# Fitting an antibody to a basic patch on Oar protein

A phenylalanine surrounded by lysines and arginines marks this site on Oar protein from Rhodanobacteraceae. The surface is mostly β-strands and adjoining loops, and the binder is an antibody Fv with a heavy chain (HC) and a light chain (LC). All structures and binding effects here are computed, and would take experiments to confirm.

Target sequence: MAGSTAAHAQATAGSIFGKAPVGATVSAHNTTGAQRHVSVDAKGRYTIGALPVGIYTVELELDGHVVSQKNGVQIIVGRGFKLDFDCANDQCKGPSNG

Starting design: VH: QVQLVQSGAEVKKPGASVKVSCKASGYTFTDYLIQWVRQAPGQGLEWMGEIDPDTGKPEYTENFKDRVTMTRDTSTSTVYMELSSLRSEDTAVYYCARSSWFTDNYGEGGVWGQGTLVTVSS VL: DIQMTQSPSSLSASVGDRVTITCGASENLENYVNWYQQKPGKAPKLLIYGANKLKDGVPSRFSGSGSGTDFTLTISSLQPEDFATYYCQNDLVKPYTFGQGTKVEIK

The two are predicted to dock like this:
């Protein structure tokens, strides 16, 4: 649902996008309670659009369980922030899981 | 052989619109994003935005969002960039390019069209 | 927007010289930096992606290094065909901004 074709007018703030395992859900929530999630498409890609300005935690969910996350993702107007989730050898990592 | 071939040079007056085409061949058109980059004479490169040819969803920079429209036609494997309300500072070479998809490598990026010169003068 | 600042703006060097161009980013880009070569009248050509990965078909005298905010393109032994302008590009955060360019002239 996020990243609709109504993006002819740009989303109100920003987006988070990248690669993730097919079948996963990627969610983003901020400290004020805004939350969005999207399903990873058949090509292993996702985009969470129309994110209000704020600082987000982004979580990768597989089979109903969070298996990776990244904290502190700052969204400002016009920013598209790339986050790739790579799952190999039964482990998942994002760009900075610490 | 992977190619992006762009439409020919255009001369426009201020206030007009221009629509540049970029025809892809040699690969599965819907598998790669297409970005647009422009270069004013003697200047550097400016990223304008991109389009996902699979969904038709574009993304534009703030500088261009009110004047640019990116579209595609999957039946002809062609993307289009239309820039409206042209000004003299829009005089530039406009390039289409396959996007460097998520830092991936093998030729996902690095394929550019030949460029289309758009000259805006009164 | 991420600012990409190249140094130097231009340089002159002889065939066989080692040439180093730097690129500073206004935010941490990890390794998400591309380098391009552009010759007059031509489209840019991708040389390096992911900060240090050589694009297929690019001569091995080109190399990239760095991470975070400081990145370097090196030409180990400059050739006559390397006369061009070189650009770095942020590949992490849209908009994918470019550096202002470094013009390399052969003496």

Numbering is sequential along each chain. Antibody residues are labelled HC or LC, and the rest belong to the target. Each step is made on the baseline, the best design so far, and compared with it.

## The central aromatic contacts

Step 1. HC F102, in CDR-H3, rests against the target's F17, K19 and R45. What does adding a hydroxyl with HC F102Y do?

Result: Predicted binding is essentially unchanged, and the baseline stays. The tyrosine packs against R45 alone, and its hydroxyl brings no evident benefit.

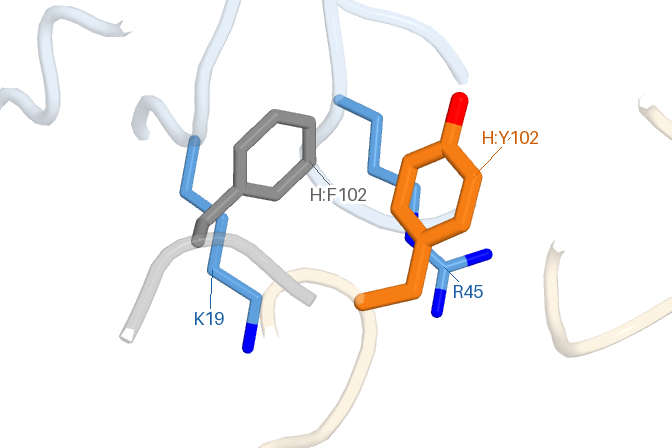
HC F102Y near target K19 and R45, with the old binder laid onto the new pose; close-ups show the old side chain in gray, the new one in orange and target residues in blue. Only one of the repeated predictions is pictured each time, with dashes for its possible hydrogen bonds; the description keeps to bonds found in a majority of the models.

Step 2. LC V93, in CDR-L3, lies against the target's R79 and F81. How does the slightly larger side chain of LC V93I fare?

Result: Predicted binding is improved, and LC I93 joins the baseline. It has the same partners, so the extra carbon probably fills the space between the arginine's stem and the aromatic ring more snugly.

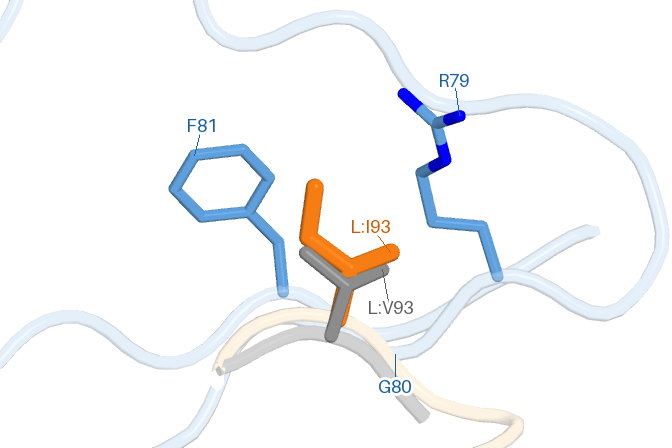
LC V93I with target R79, G80 and F81.

## The light chain along the target's strand

Step 3. In CDR-L1, LC Y32 packs against the target's K82 and hydrogen-bonds to D84. What happens with LC Y32N?

Result: The variant ranks far lower and is dropped. Asparagine makes no lasting contact with the target. It can form hydrogen bonds, but likely lacks the reach for D84 and the broad face that covers the lysine.

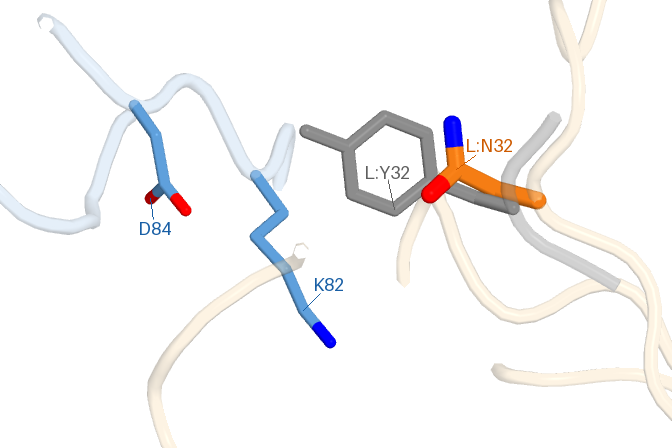
LC Y32N with target K82 and D84.

Step 4. LC P95, in CDR-L3, only grazes the target's G78. What is the effect of LC P95A?

Result: Predicted binding is sharply reduced, so proline stays. The complex has no reliable modelled arrangement. Proline restricts the backbone, and may hold the preceding residues in position against the target.

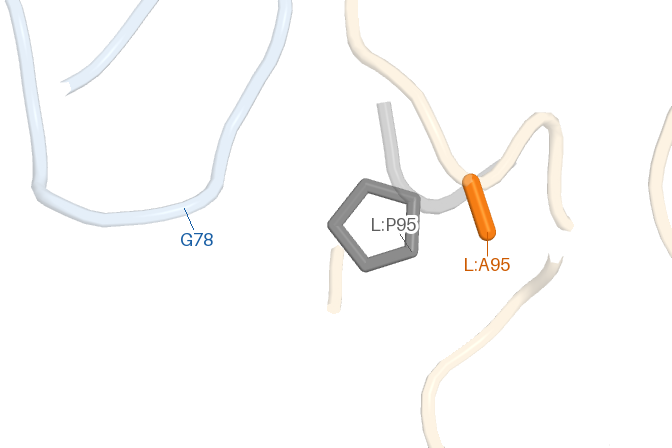
LC P95A with target G78.

## Positions behind the contacts in CDR-H3 and CDR-L3

Step 5. HC N105, in CDR-H3, has no consistent contact with the target. How does removing its side chain with HC N105G play out?

Result: This design ranks far below the baseline and is discarded. Its placement on the target is uncertain. Contacts do not explain the loss, though glycine may loosen the loop.

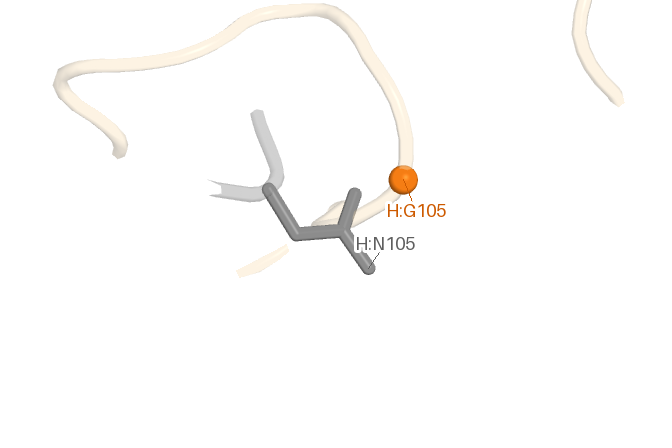
HC N105G laid onto the earlier design's pose, with no target residue close enough to draw.

Step 6. Back at LC P95, with its light touch on the target's G78, what does LC P95G do?

Result: Predicted binding is again greatly reduced, with no dependable pose, and proline is kept. Both alanine and glycine free the backbone, which supports a shaping role for the ring.

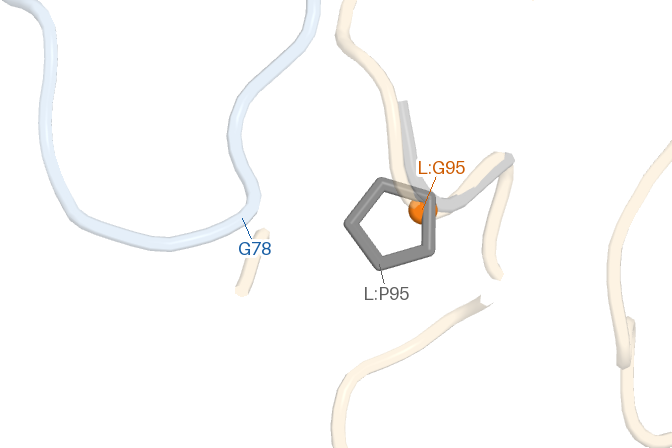
LC P95G laid onto the earlier design's pose, with target G78.

Step 7. HC T103, in CDR-H3, makes no persistent target contact. What comes of placing a ring there with HC T103Y?

Result: The variant ranks much lower and is set aside. It settles into no convincing pose. A bulky side chain might crowd the interface or distort the loop, but no lost contact accounts for the drop.

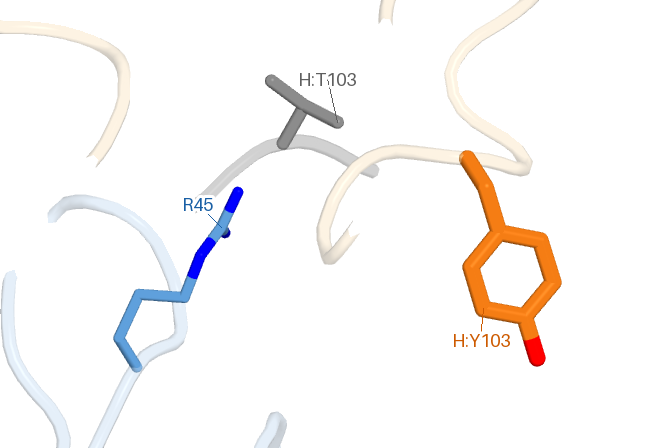
HC T103Y laid onto the earlier design's pose, with target R45.

## Around the target's glycine-rich loop

Step 8. LC Y32 contacts the target's K82 and D84, while LC I93 lies against R79 and F81. How does the pair LC Y32N/I93Y fare?

Result: Predicted binding is heavily reduced, and neither change is kept. The binding geometry is uncertain. Since LC Y32N alone causes a large drop, this says little about tyrosine at LC 93, except that it offers no rescue.

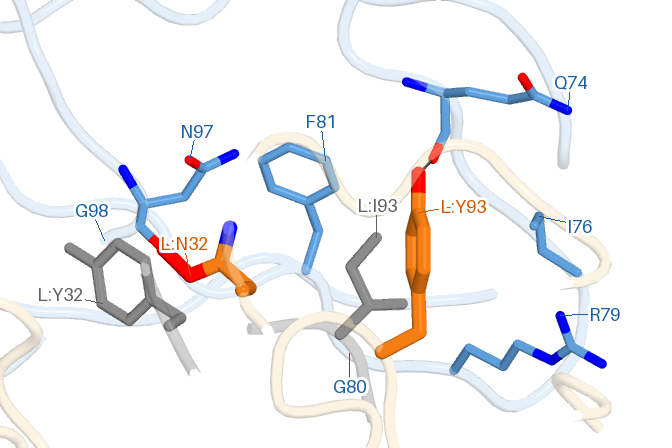
LC Y32N/I93Y with target residues including I76, R79, G80 and F81.

Step 9. HC E59, in CDR-H2, just brushes the target's S15. What does reversing its charge with HC E59R do?

Result: It ranks about level with the baseline, which stands. The arginine hydrogen-bonds to S15 and the backbone of G78. The cost of shedding water, or of bringing positive charge to a basic surface, may cancel that gain.

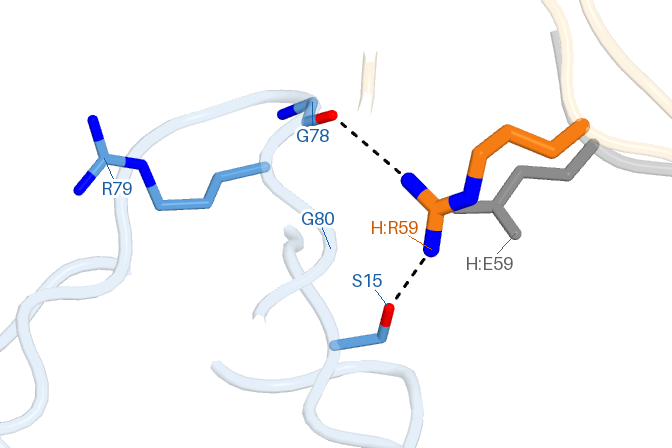
HC E59R with target S15, G78, R79 and G80.

## The base of CDR-H3 and the interface rim

Step 10. HC S99, at the start of CDR-H3, holds no regular contact with the target. What follows from HC S99H?

Result: The design ranks higher and becomes the baseline. Histidine makes no stable target contact either, so any explanation is tentative. It may support the loop from within the antibody.

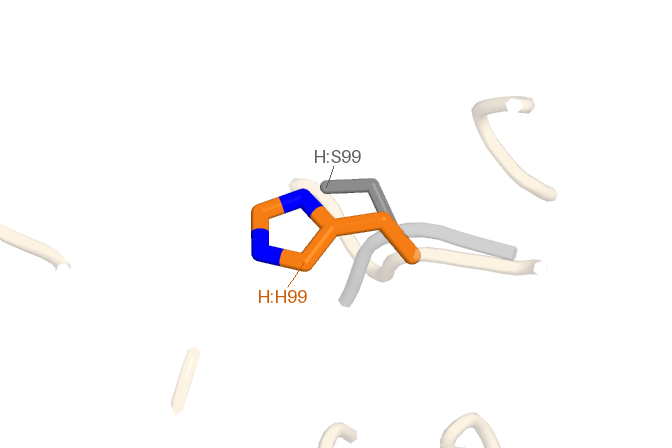
HC S99H, with no target residue close enough to draw.

Step 11. LC E27, in CDR-L1, forms a salt bridge with the target's R79. LC K94, in CDR-L3, packs on F17 and G80 and shares a backbone hydrogen bond with G80. What does LC E27W/K94S do?

Result: Predicted binding is greatly reduced, and the pair is rejected. No trustworthy pose emerges. Tryptophan cannot form the salt bridge and serine lacks lysine's long stem, so either change, or both, could be responsible.

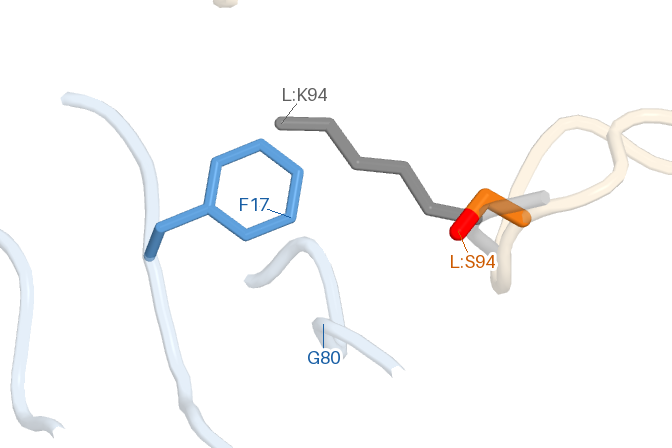
LC K94S with target F17 and G80.

## The heavy chain beside R45 and the light chain opposite

Step 12. In the current baseline, HC F102 sits against the target's K19, G44 and R45. How does HC F102Y fare in this setting?

Result: It ranks lower, so phenylalanine remains. Tyrosine keeps K19 and R45 and hydrogen-bonds to the backbone of K43, but loses G44. Accommodating the hydroxyl may shift the ring from its preferred seat.

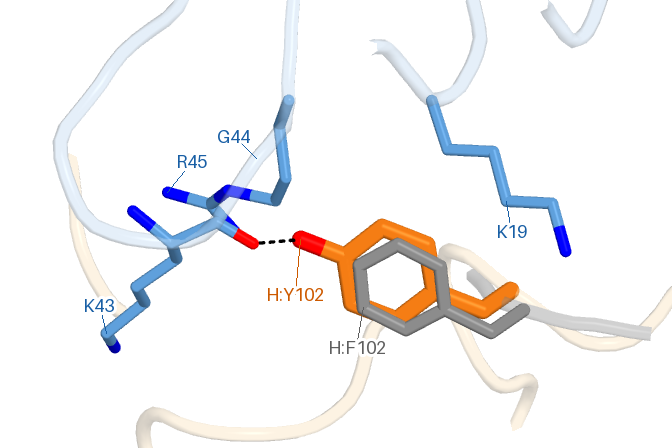
HC F102Y with target K19, K43, G44 and R45.

Step 13. HC D52, in CDR-H2, forms a salt bridge with the target's R45. LC L92, in CDR-L3, packs against K82 and pairs with its backbone. What is the effect of HC D52L/LC L92K?

Result: Predicted binding is improved, and both changes enter the baseline. Leucine packs against R45. Lysine keeps the backbone pairing, adds a hydrogen bond to the K82 backbone and lies against F81. Packing can plausibly replace an exposed salt bridge, but neither change is tested alone, so the credit cannot be divided.

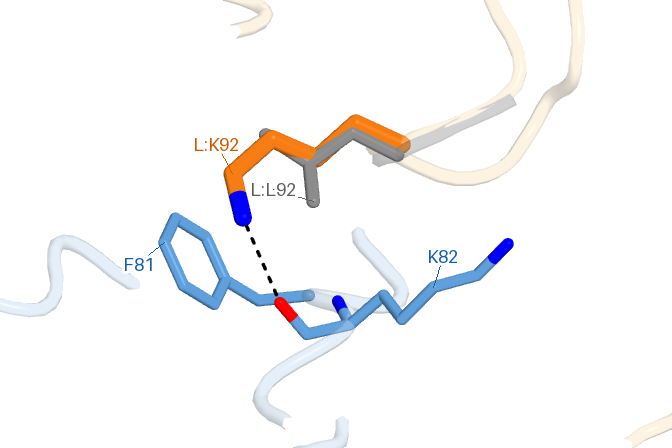
LC L92K with target F81 and K82.

Step 14. LC E27 pairs with the target's R79, and LC K94 contacts F17 and G80. What happens with the shorter side chains of LC E27D/K94T?

Result: The variant ranks far lower and is not kept. Aspartate loses steady contact, and LC D1 takes up R79 instead. Threonine still touches F17 and hydrogen-bonds to the G80 backbone, but no longer packs on G80. The framework residue HC E62 also loses its contact with G78. Reach may matter at either changed position.

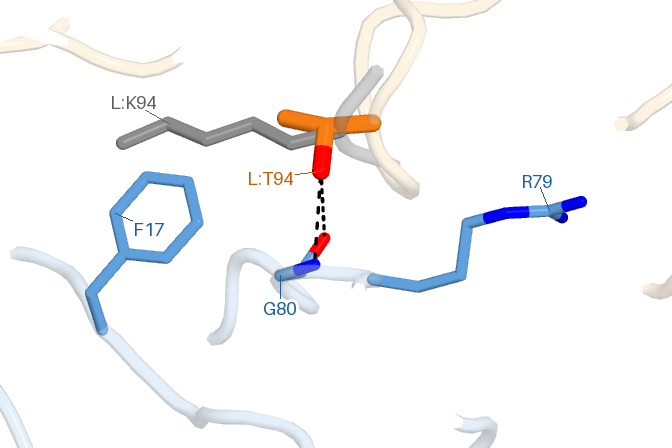
LC K94T with target F17, R79 and G80.

## The tip of CDR-H3

Step 15. HC T103 now lightly touches the target's K82 and D84. What does a negative charge, HC T103D, do here?

Result: Predicted binding is about the same, and threonine stays. The aspartate sits near the like-charged D84, which may offset any attraction to the basic surface. Alongside the tyrosine result, this suggests that size matters more than charge here.

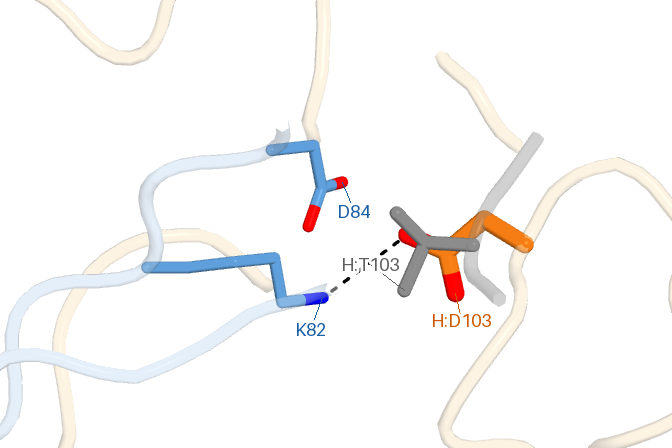
HC T103D with target K82 and D84.

Step 16. HC F102 still rests on the target's K19, G44 and R45. With HC L52 and LC K92 in place, how does HC F102Y compare?

Result: Predicted binding is reduced, leaving the baseline as it is. Tyrosine packs only on R45. HC L52 loses R45, and HC W101 loses its packing and hydrogen bond with G18. The hydroxyl seems to disturb the local fit, and it helps in none of the backgrounds tried.

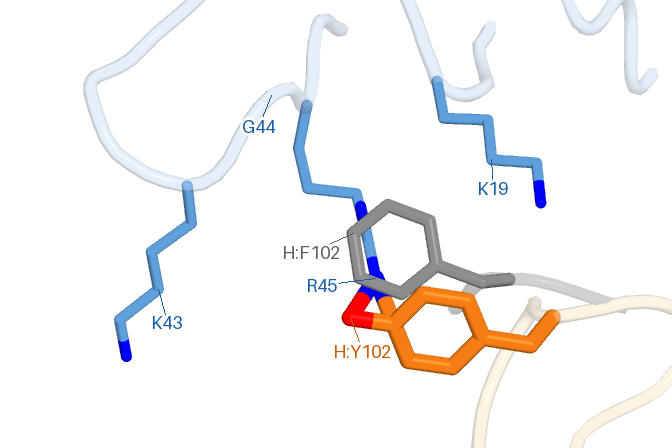
HC F102Y with target K19, K43, G44 and R45.

## What this target wants

The best design comes from step 13 and carries HC D52L/S99H and LC L92K/V93I. It ranks far higher than the starting design, with a confidently predicted interface.

Final design: VH: QVQLVQSGAEVKKPGASVKVSCKASGYTFTDYLIQWVRQAPGQGLEWMGEILPDTGKPEYTENFKDRVTMTRDTSTSTVYMELSSLRSEDTAVYYCARHSWFTDNYGEGGVWGQGTLVTVSS VL: DIQMTQSPSSLSASVGDRVTITCGASENLENYVNWYQQKPGKAPKLLIYGANKLKDGVPSRFSGSGSGTDFTLTISSLQPEDFATYYCQNDKIKPYTFGQGTKVEIK

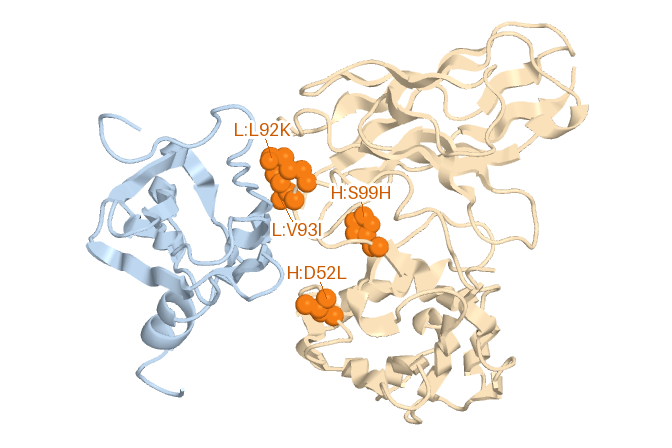
The final complex, with the target in pale blue, the binder in pale orange and side chains that differ from the start as orange spheres.

The predictions favor a binder that packs against the stems of the target's basic residues and places acids near their tips. HC W101 covers F17, G18 and R45, HC F102 covers K19, G44 and R45, and HC L52 adds to the packing on R45. Salt bridges link HC D31 to K43, HC D54 to K43 and R45, LC E27 to R79 and LC D91 to K82. Of these, only LC E27 is varied, and never alone.

Along the target's G80 to K82 strand, the models favor backbone hydrogen bonds from LC K92 and K94, with isoleucine at LC 93 against R79 and F81. LC Y32 supplies a ring for K82 and a hydroxyl for D84. Away from the main contacts, they prefer proline at LC 95, histidine at HC 99, asparagine over glycine at HC 105 and a small side chain at HC 103.

The predictions argue against tyrosine at HC 102 or 103, asparagine at LC 32, loosening the loops and replacing LC E27 and K94 together. An extra hydrogen bond is no guarantee of better predicted binding, and a residue that hardly meets the target can still matter greatly.